User: What surface does this nanobody cover on its target, a bacterial iron-binding CDGSH-type zinc finger domain protein?

Target: MTEPVIAQKKPIIVELEAGKEYWWCACGRSKTQPFCDGSHQGTGIEPLCFREEKGGKRGMCCCKHTATPPYCDGTHKTLGD

Starting nanobody: EVQLQESGGGLVQAGGSLRLSCAASGSSISDSRLGWYRQAPGKQREVVAVIKIGGHTNYVDSVKGRFTISRDNAKNTVYLQMNSLKPEDTAVYYCNVLSLYRGVKSEWGKGTLVTVSS

Predicted starting complex, target first:
Amino acid sequence: MTEPVIAQKKPIIVELEAGKEYWWCACGRSKTQPFCDGSHQGTGIEPLCFREEKGGKRGMCCCKHTATPPYCDGTHKTLGD
Amino acid sequence: EVQLQESGGGLVQAGGSLRLSCAASGSSISDSRLGWYRQAPGKQREVVAVIKIGGHTNYVDSVKGRFTISRDNAKNTVYLQMNSLKPEDTAVYYCNVLSLYRGVKSEWGKGTLVTVSS
């Protein structure tokens, strides 16, 4: 049972394309945050596939403790600065 | 699939205490990050406290020193001990289970109302 790694304590703002699928890094180990690069292998934690409906800028969770994955919900604020 | 039921809310005077419980069924919470969130009328739901798989806890600044999150994996339950309550703490409190194994899942309870009167 492996805890996710906190990749950073702030979200990353990304521009997402309408209708496109993305793979959110849930394990925190990816070198291409906020998205999967395969480093989840062996952790038991798999990336979350999601589809962007409208397009536009989204705040993506990088602390990996959001209650609304893959999006930031402010949970990183409990981690301090 | 996890089902969550909060209890322990109610009306309390400022300075008082309440203990919220969130009982989980359907799956074990032992491999999950647990959290308490709250939503005051007309406001967005906000994080209050989290407890990680290893037991490490984190709190928002506004509740530090007053609230304590804890877990009892054997009872499949998460708690929020709320001391020194203030009117600003009035909100519906929700528990949340974030599981990252076998797919990312975030599950919410129905909420329990806490009203703190002055």
């Amino acid at each position: 049972m492996t805890e996710p790694v906190i990749a950073q304590k702030k979200p990353i703002i990304v521009e997402l394309e309408a209708g496109k699928e993305y793979w959110w890094c849930a394990c925190g180990r990816s070198k291409t945050q906020p998205f999967c690069d395969g480093s989840h292998q062996g952790t038991g934690i798999e990336p979350l596939c999601f589809r962007e409906e409208k397009g536009g800028k989204r705040g993506m969770c990088c602390c990996k403790h959001t209650a609304t994955p893959p999006y930031c919900d402010g949970t990183h604020k409990t981690l301090g600065d | 699939e996890v089902q969550l039921q909060e209890s322990g809310g109610g009306l309390v005077q400022a300075g008082g205490s309440l203990r919220l419980s969130c009982a989980a069924s359907g799956s074990s919470i032992s491999d999950s990050r647990l959290g308490w969130y709250r939503q005051a009328p007309g406001k967005q739901r906000e994080v209050v406290a989290v407890i990680k798989i290893g037991g490490h806890t984190n709190y928002v600044d506004s509740v530090k020193g007053r609230f304590t999150i804890s877990r009892d994996n054997a009872k499949n339950t998460v708690y929020l001990q709320m001391n020194s309550l203030k009117p600003e703490d009035t909100a519906v409190y929700y528990c949340n289970v974030l599981s990252l194994y076998r797919g990312v899942k975030s599950e919410w309870g129905k909420g329990t109302l806490v009203t703190v009167s002055s």

Model: It covers the target's N-terminal residues, a nonpolar patch around Trp24, Leu48 and Pro69, loop residues Gly44, Ile45, His65 and Ala67, and the Thr75 to Leu79 stretch. Numbering runs sequentially along each chain, without an antibody scheme. The complexes discussed here are computer models, and every binding outcome is a prediction drawn from them. Each mutant alters the nanobody and is compared with the reference, the best design so far.

User: What does Asn58Glu do in CDR2?

Model: Asn58 rests against the target's Thr78 and Leu79. The mutant underperforms in silico. It yields no reliable binding arrangement, but a longer, charged side chain may be hard to accommodate beside these uncharged residues.

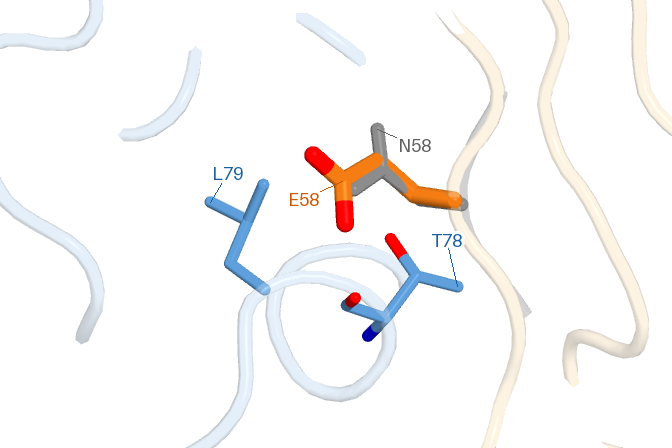
Asn58Glu near target Thr78 and Leu79, with the old side chain gray, the new one orange and the target's residues blue. In every panel, a dashed line is a polar contact in that particular model; the text counts only contacts that most of the models share.

User: And Tyr59Phe/Leu98Ile?

Model: Tyr59 in CDR2 grazes the target's Thr78, while Leu98 in CDR3 lies against its His65 and Pro69. The pair is predicted to be harmful, and the placement of the nanobody becomes uncertain. Either losing the hydroxyl or moving leucine's branch point could be responsible.

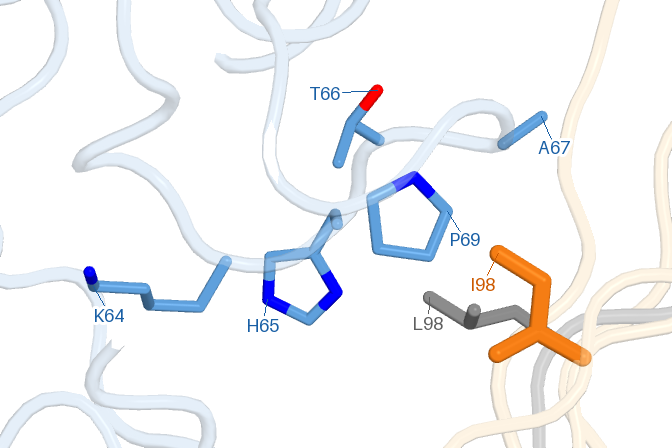
Leu98Ile with target His65, Ala67 and Pro69.

User: What about Ser30Ile/Arg33Thr in CDR1?

Model: Ser30 has no consistent partner, whereas Arg33 leans on the target's His65. This mutant underperforms in silico, without a dependable model of the complex. Threonine may be too short to reach His65, though the two mutations cannot be separated here.

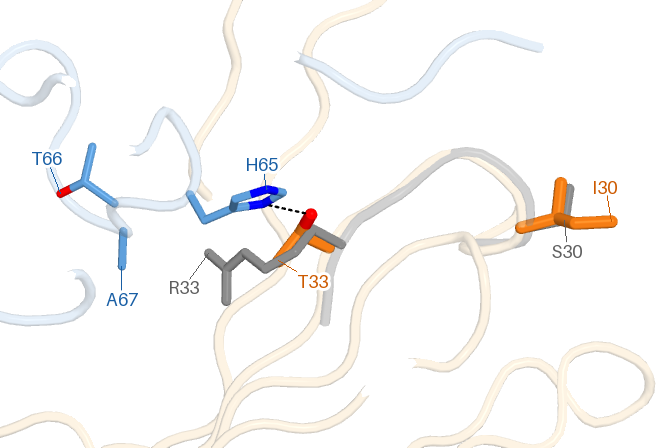
Ser30Ile/Arg33Thr with target His65, Thr66 and Ala67.

User: How does Asp31Asn fare?

Model: Asp31 in CDR1 touches the target's Met1. The swap is predicted to be harmless, with no real gain. Asparagine keeps that contact, suggesting that the negative charge matters little.

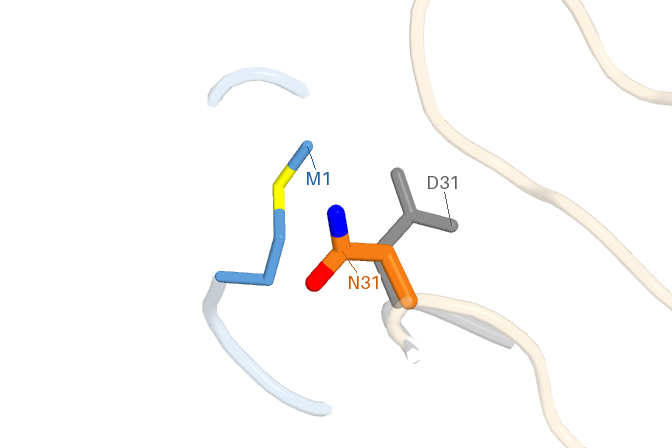
Asp31Asn beside target Met1.

User: What happens with Val104Ile?

Model: Val104 in CDR3 nestles among the target's Trp24, Leu48 and Pro69. The prediction is that isoleucine is harmful. Its contacts cannot be trusted, but the patch may have no room for even one more carbon.

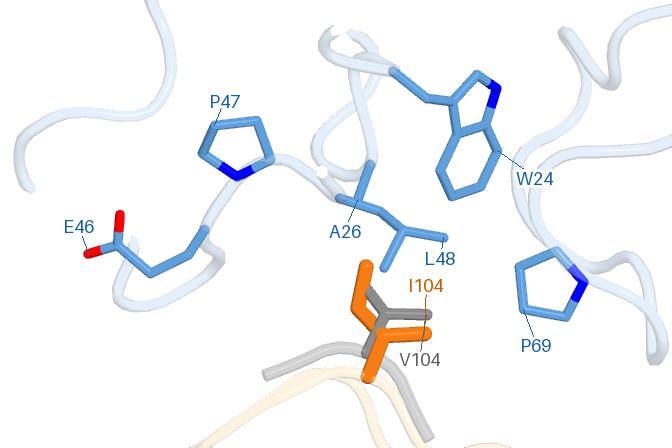
Val104Ile among target Trp24, Leu48 and Pro69.

User: And Leu98Pro?

Model: Leu98 bridges the target's His65 and Pro69. With proline, the design underperforms in silico and finds no convincing position. Proline lacks leucine's reach and restricts the backbone, either of which could unsettle CDR3.

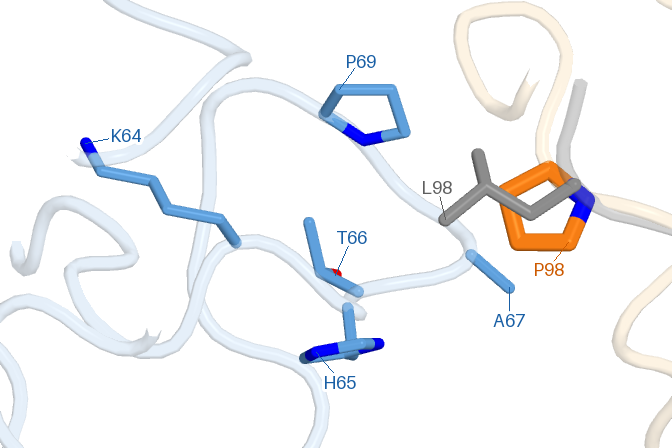
Leu98Pro with target His65, Ala67 and Pro69.

User: What does Asn58Gly do?

Model: It removes the side chain lying against the target's Thr78 and Leu79. The mutant outperforms the starting design in silico and becomes the reference. Gly58 only brushes Thr78, so added contact does not explain the gain. Together with the glutamate result, this suggests that the position benefits from less bulk or more backbone freedom.

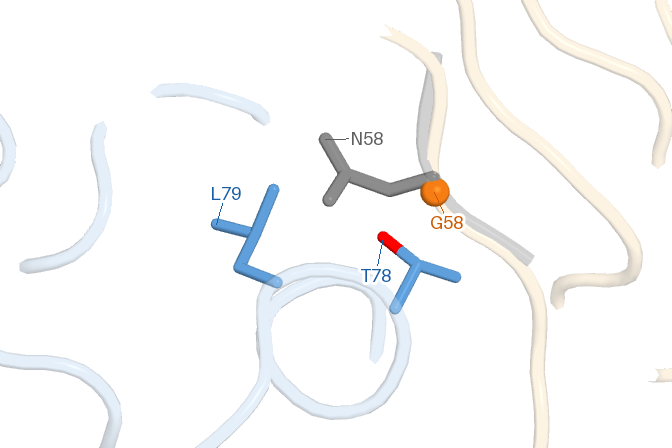
Asn58Gly near target Thr78 and Leu79.

User: How about Lys52Leu?

Model: Lys52 in CDR2 meets the target's His65. Leucine is predicted to be helpful, and it joins Gly58 in the reference. It keeps His65 and also touches the target's Glu3. A compact nonpolar side chain may fit against the histidine ring while avoiding the cost of partly burying a charge.

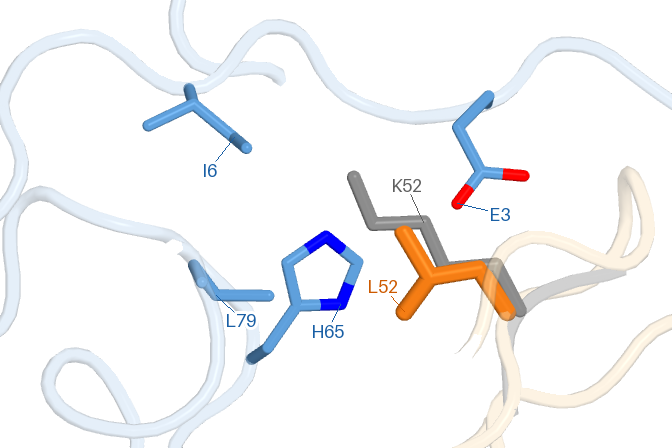
Lys52Leu with target Glu3, His65 and Leu79.

User: What about Ser30Val?

Model: Ser30 makes no lasting contact with the target. The mutant performs on a par with the reference in silico and is not kept. Valine finds no partner either. This hints that Arg33Thr caused the earlier pair's loss, although that pair had isoleucine here.

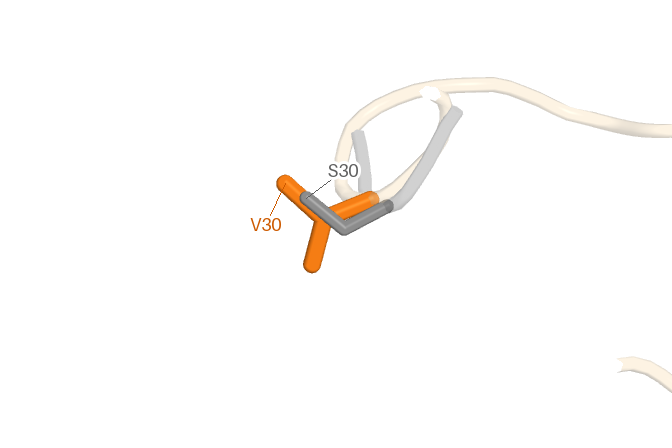
Ser30Val, with no target residue close enough to be drawn.

User: And Ser106Asp in CDR3?

Model: Ser106 hydrogen-bonds to the backbone of the target's Ala67 and sits against its Pro69. Aspartate is predicted to be very harmful. The Pro69 contact survives, but the hydrogen bond disappears. Serine's hydroxyl probably donates to a backbone carbonyl, which a charged carboxylate cannot do and would instead repel.

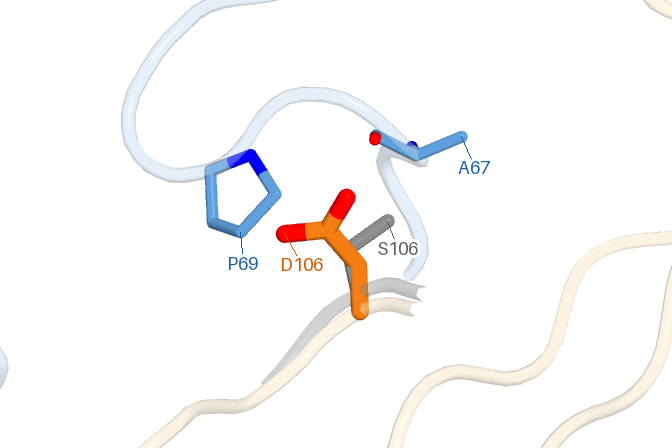
Ser106Asp beside target Ala67 and Pro69.

User: How does Gly54Ala compare?

Model: The backbone of Gly54 in CDR2 hydrogen-bonds to the target's Glu3. Adding a methyl group is predicted to be harmless but no improvement, so glycine stays. The bond persists, as suits an interaction needing no side chain, although the nanobody's Leu52 loses touch with Glu3.

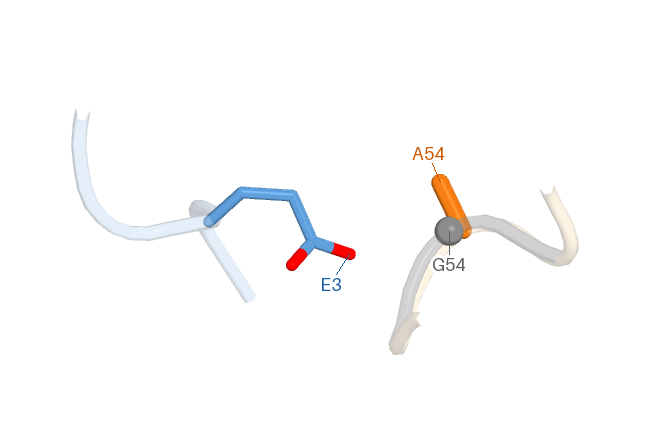
Gly54Ala beside target Glu3.

User: What about Tyr59Met?

Model: In this reference, Tyr59 skims the target's Lys77 and Thr78. The mutant comes out about level in silico, and tyrosine remains. Methionine makes the same faint contacts, so the aromatic ring seems to contribute little.

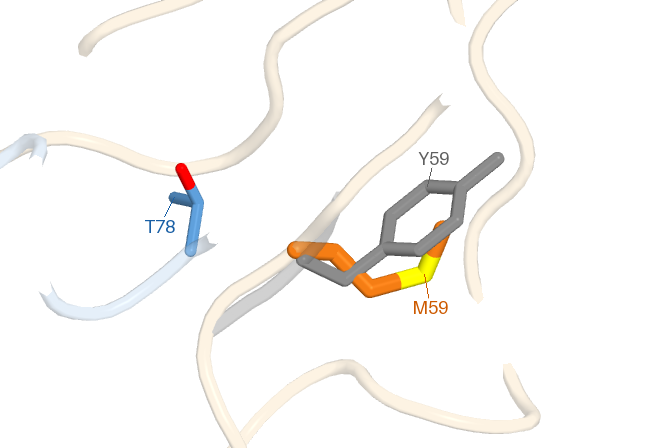
Tyr59Met near target Thr78.

User: And Asp31Trp?

Model: Asp31 lies against the target's Met1. Tryptophan is predicted to be neutral and is not adopted. Despite its size, it still reaches only Met1. A chain end is often mobile, which may explain why aspartate, asparagine and tryptophan all serve alike.

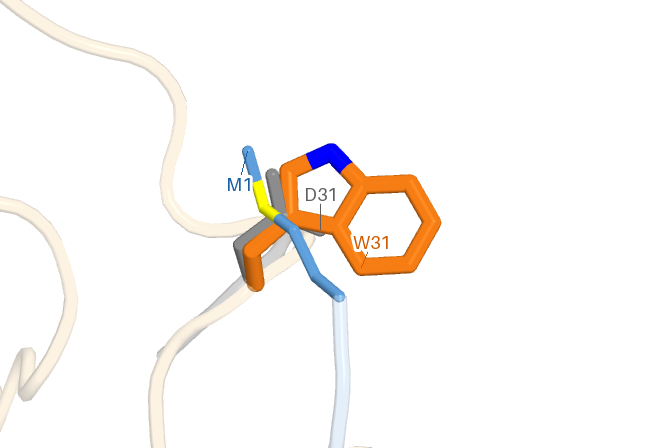
Asp31Trp beside target Met1.

User: What does Arg33Tyr/Tyr59Phe do?

Model: Arg33 lies along the target's His65 and here also hydrogen-bonds to its backbone, while Tyr59 lightly touches the target's Lys77 and Thr78. The pair underperforms badly in silico, leaving no credible arrangement of the complex. Since position 59 tolerates methionine, losing arginine's long, flexible donor is the likelier cause. However, Tyr59Phe appears in two losing pairs and never alone, so it remains a suspect.

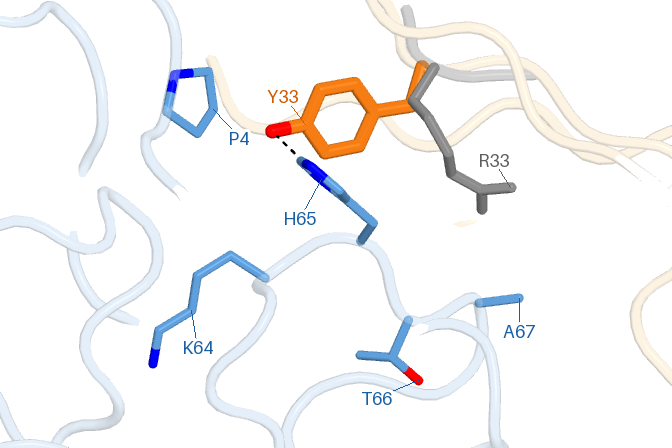
Arg33Tyr with target Lys64, His65 and Thr66.

User: How about Leu98Val?

Model: Leu98 spans the target's His65 and Pro69. Shortening it is predicted to be harmful. Valine loses both contacts and merely grazes the target's Thr66 and Ala67. Given the proline result and the pair containing isoleucine, the site seems to need leucine's particular reach and shape.

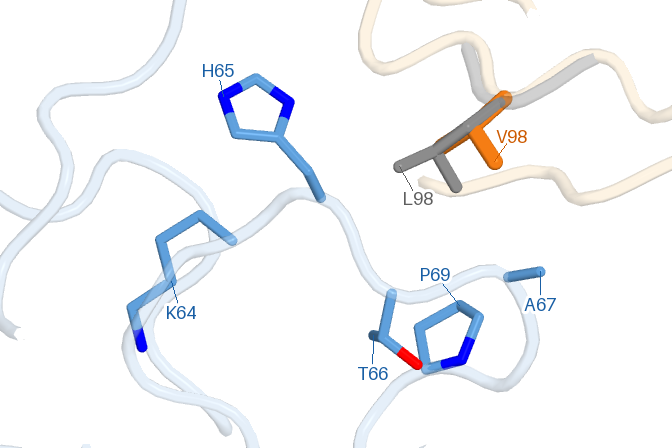
Leu98Val with target His65, Thr66, Ala67 and Pro69.

User: And Leu52Pro?

Model: Leu52 touches the target's Glu3 and His65. The mutant underperforms the reference in silico. Proline keeps His65 but trades Glu3 for the target's Leu79. The nanobody's Ile53 gains contact with the target's Pro4, yet both Ile53 and Gly54 lose backbone hydrogen bonds to Glu3. The rigid ring probably reshapes CDR2, so being nonpolar is not enough here.

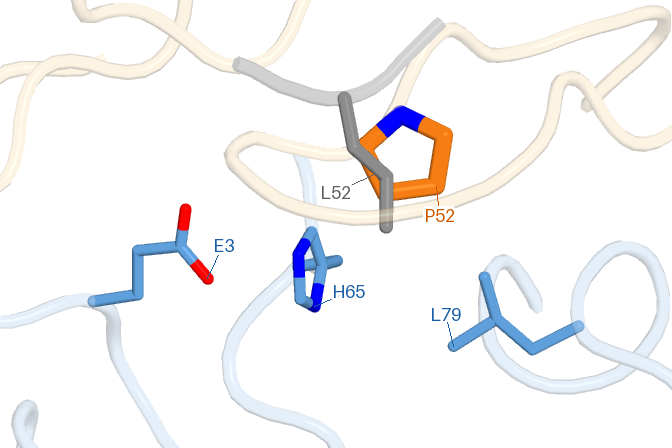
Leu52Pro with target Glu3, His65 and Leu79.

User: What happens with Val104Phe?

Model: Val104 occupies the patch formed by the target's Trp24, Leu48 and Pro69. The mutant underperforms by a wide margin in silico, and the model cannot place it with confidence. An aromatic ring is probably far too bulky for this space.

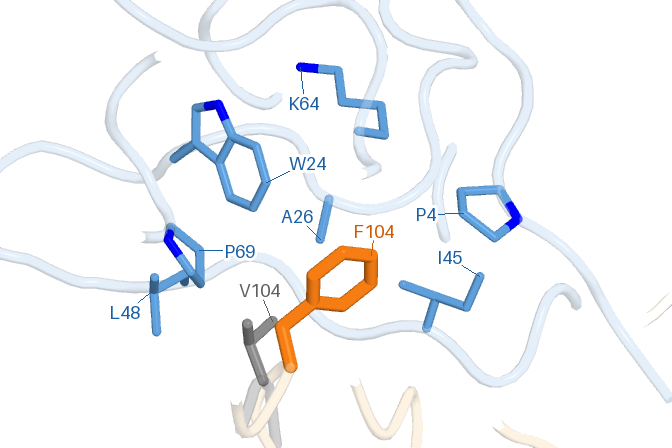
Val104Phe among target Trp24, Leu48 and Pro69.

User: And Val104Leu?

Model: This replaces the same valine, against the target's Trp24, Leu48 and Pro69. It is predicted to be harmful, though less so than phenylalanine. Leucine retains those partners, so the contacts alone do not explain the loss. Every larger residue tried here does worse, which points to a snug fit around valine.

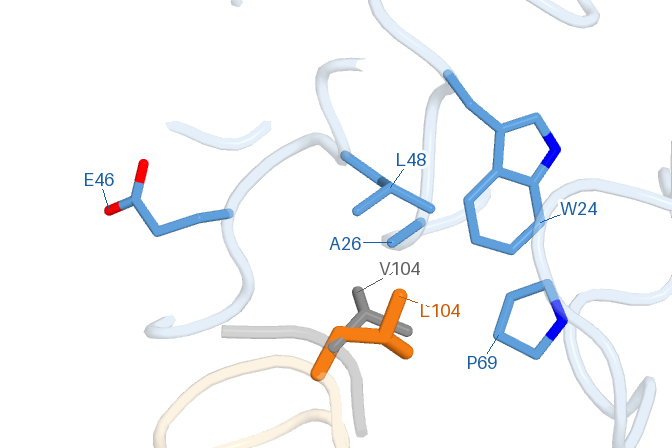
Val104Leu among target Trp24, Leu48 and Pro69.

User: What about Ser99Arg/Tyr101Gln in CDR3?

Model: Ser99 has no regular partner, and Tyr101 now rests on the target's Met1 and Gly44. The pair outperforms the reference in silico and is carried forward. Arg99 makes no stable contact, and Gln101 only brushes the target's Thr2, Gly44 and Ile45. However, the nanobody's Arg102 gains a backbone-to-backbone hydrogen bond with Gly44. The loop may settle into a better position, but neither mutation can be credited alone.

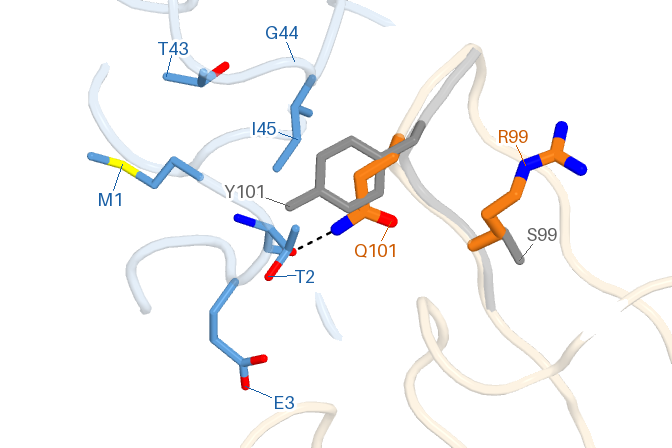
Ser99Arg/Tyr101Gln with target Met1, Thr2, Gly44 and Ile45.

User: Which design is best overall?

Model: The one carrying Lys52Leu/Asn58Gly/Ser99Arg/Tyr101Gln. It outperforms the starting nanobody in silico by a large margin, although its modelled interface is only moderately confident.

Final nanobody: EVQLQESGGGLVQAGGSLRLSCAASGSSISDSRLGWYRQAPGKQREVVAVILIGGHTGYVDSVKGRFTISRDNAKNTVYLQMNSLKPEDTAVYYCNVLRLQRGVKSEWGKGTLVTVSS

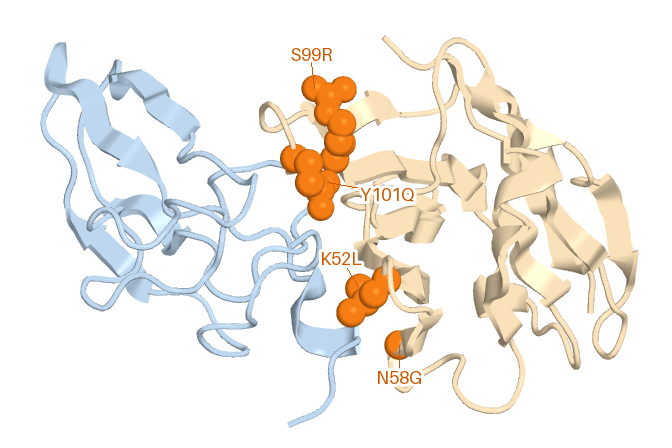
The final complex, with the target pale blue, the binder pale orange and the side chains that differ from the start as orange spheres.

User: So what does this target want from a binder?

Model: The predictions favor closely fitted nonpolar side chains at the center: valine at binder position 104 against the target's Trp24, Leu48 and Pro69, leucine at 98 across its His65 and Pro69, and leucine at 52 against His65. They favor a small hydrogen-bond donor, serine, at 106 for the target's Ala67 backbone, and glycine at 58. Arginine at 33 looks worth keeping beside His65, although it is only ever replaced in pairs.

Arg99 and Gln101 are favored together. The final model has backbone hydrogen bonds from the binder's Ile53, Tyr59 and Arg102 to the target's Glu3, Thr78 and Gly44, respectively. The binder's Tyr37, Val47, Asn96, Leu100 and Trp108 also line the interface, but their preferences are untested. Binder positions 30, 31, 54 and 59 tolerate the single mutations tried, without gain.

The predictions argue against extra bulk at 104, shorter or differently branched residues at 98, proline at 52 or 98, and acidic side chains at 58 or 106.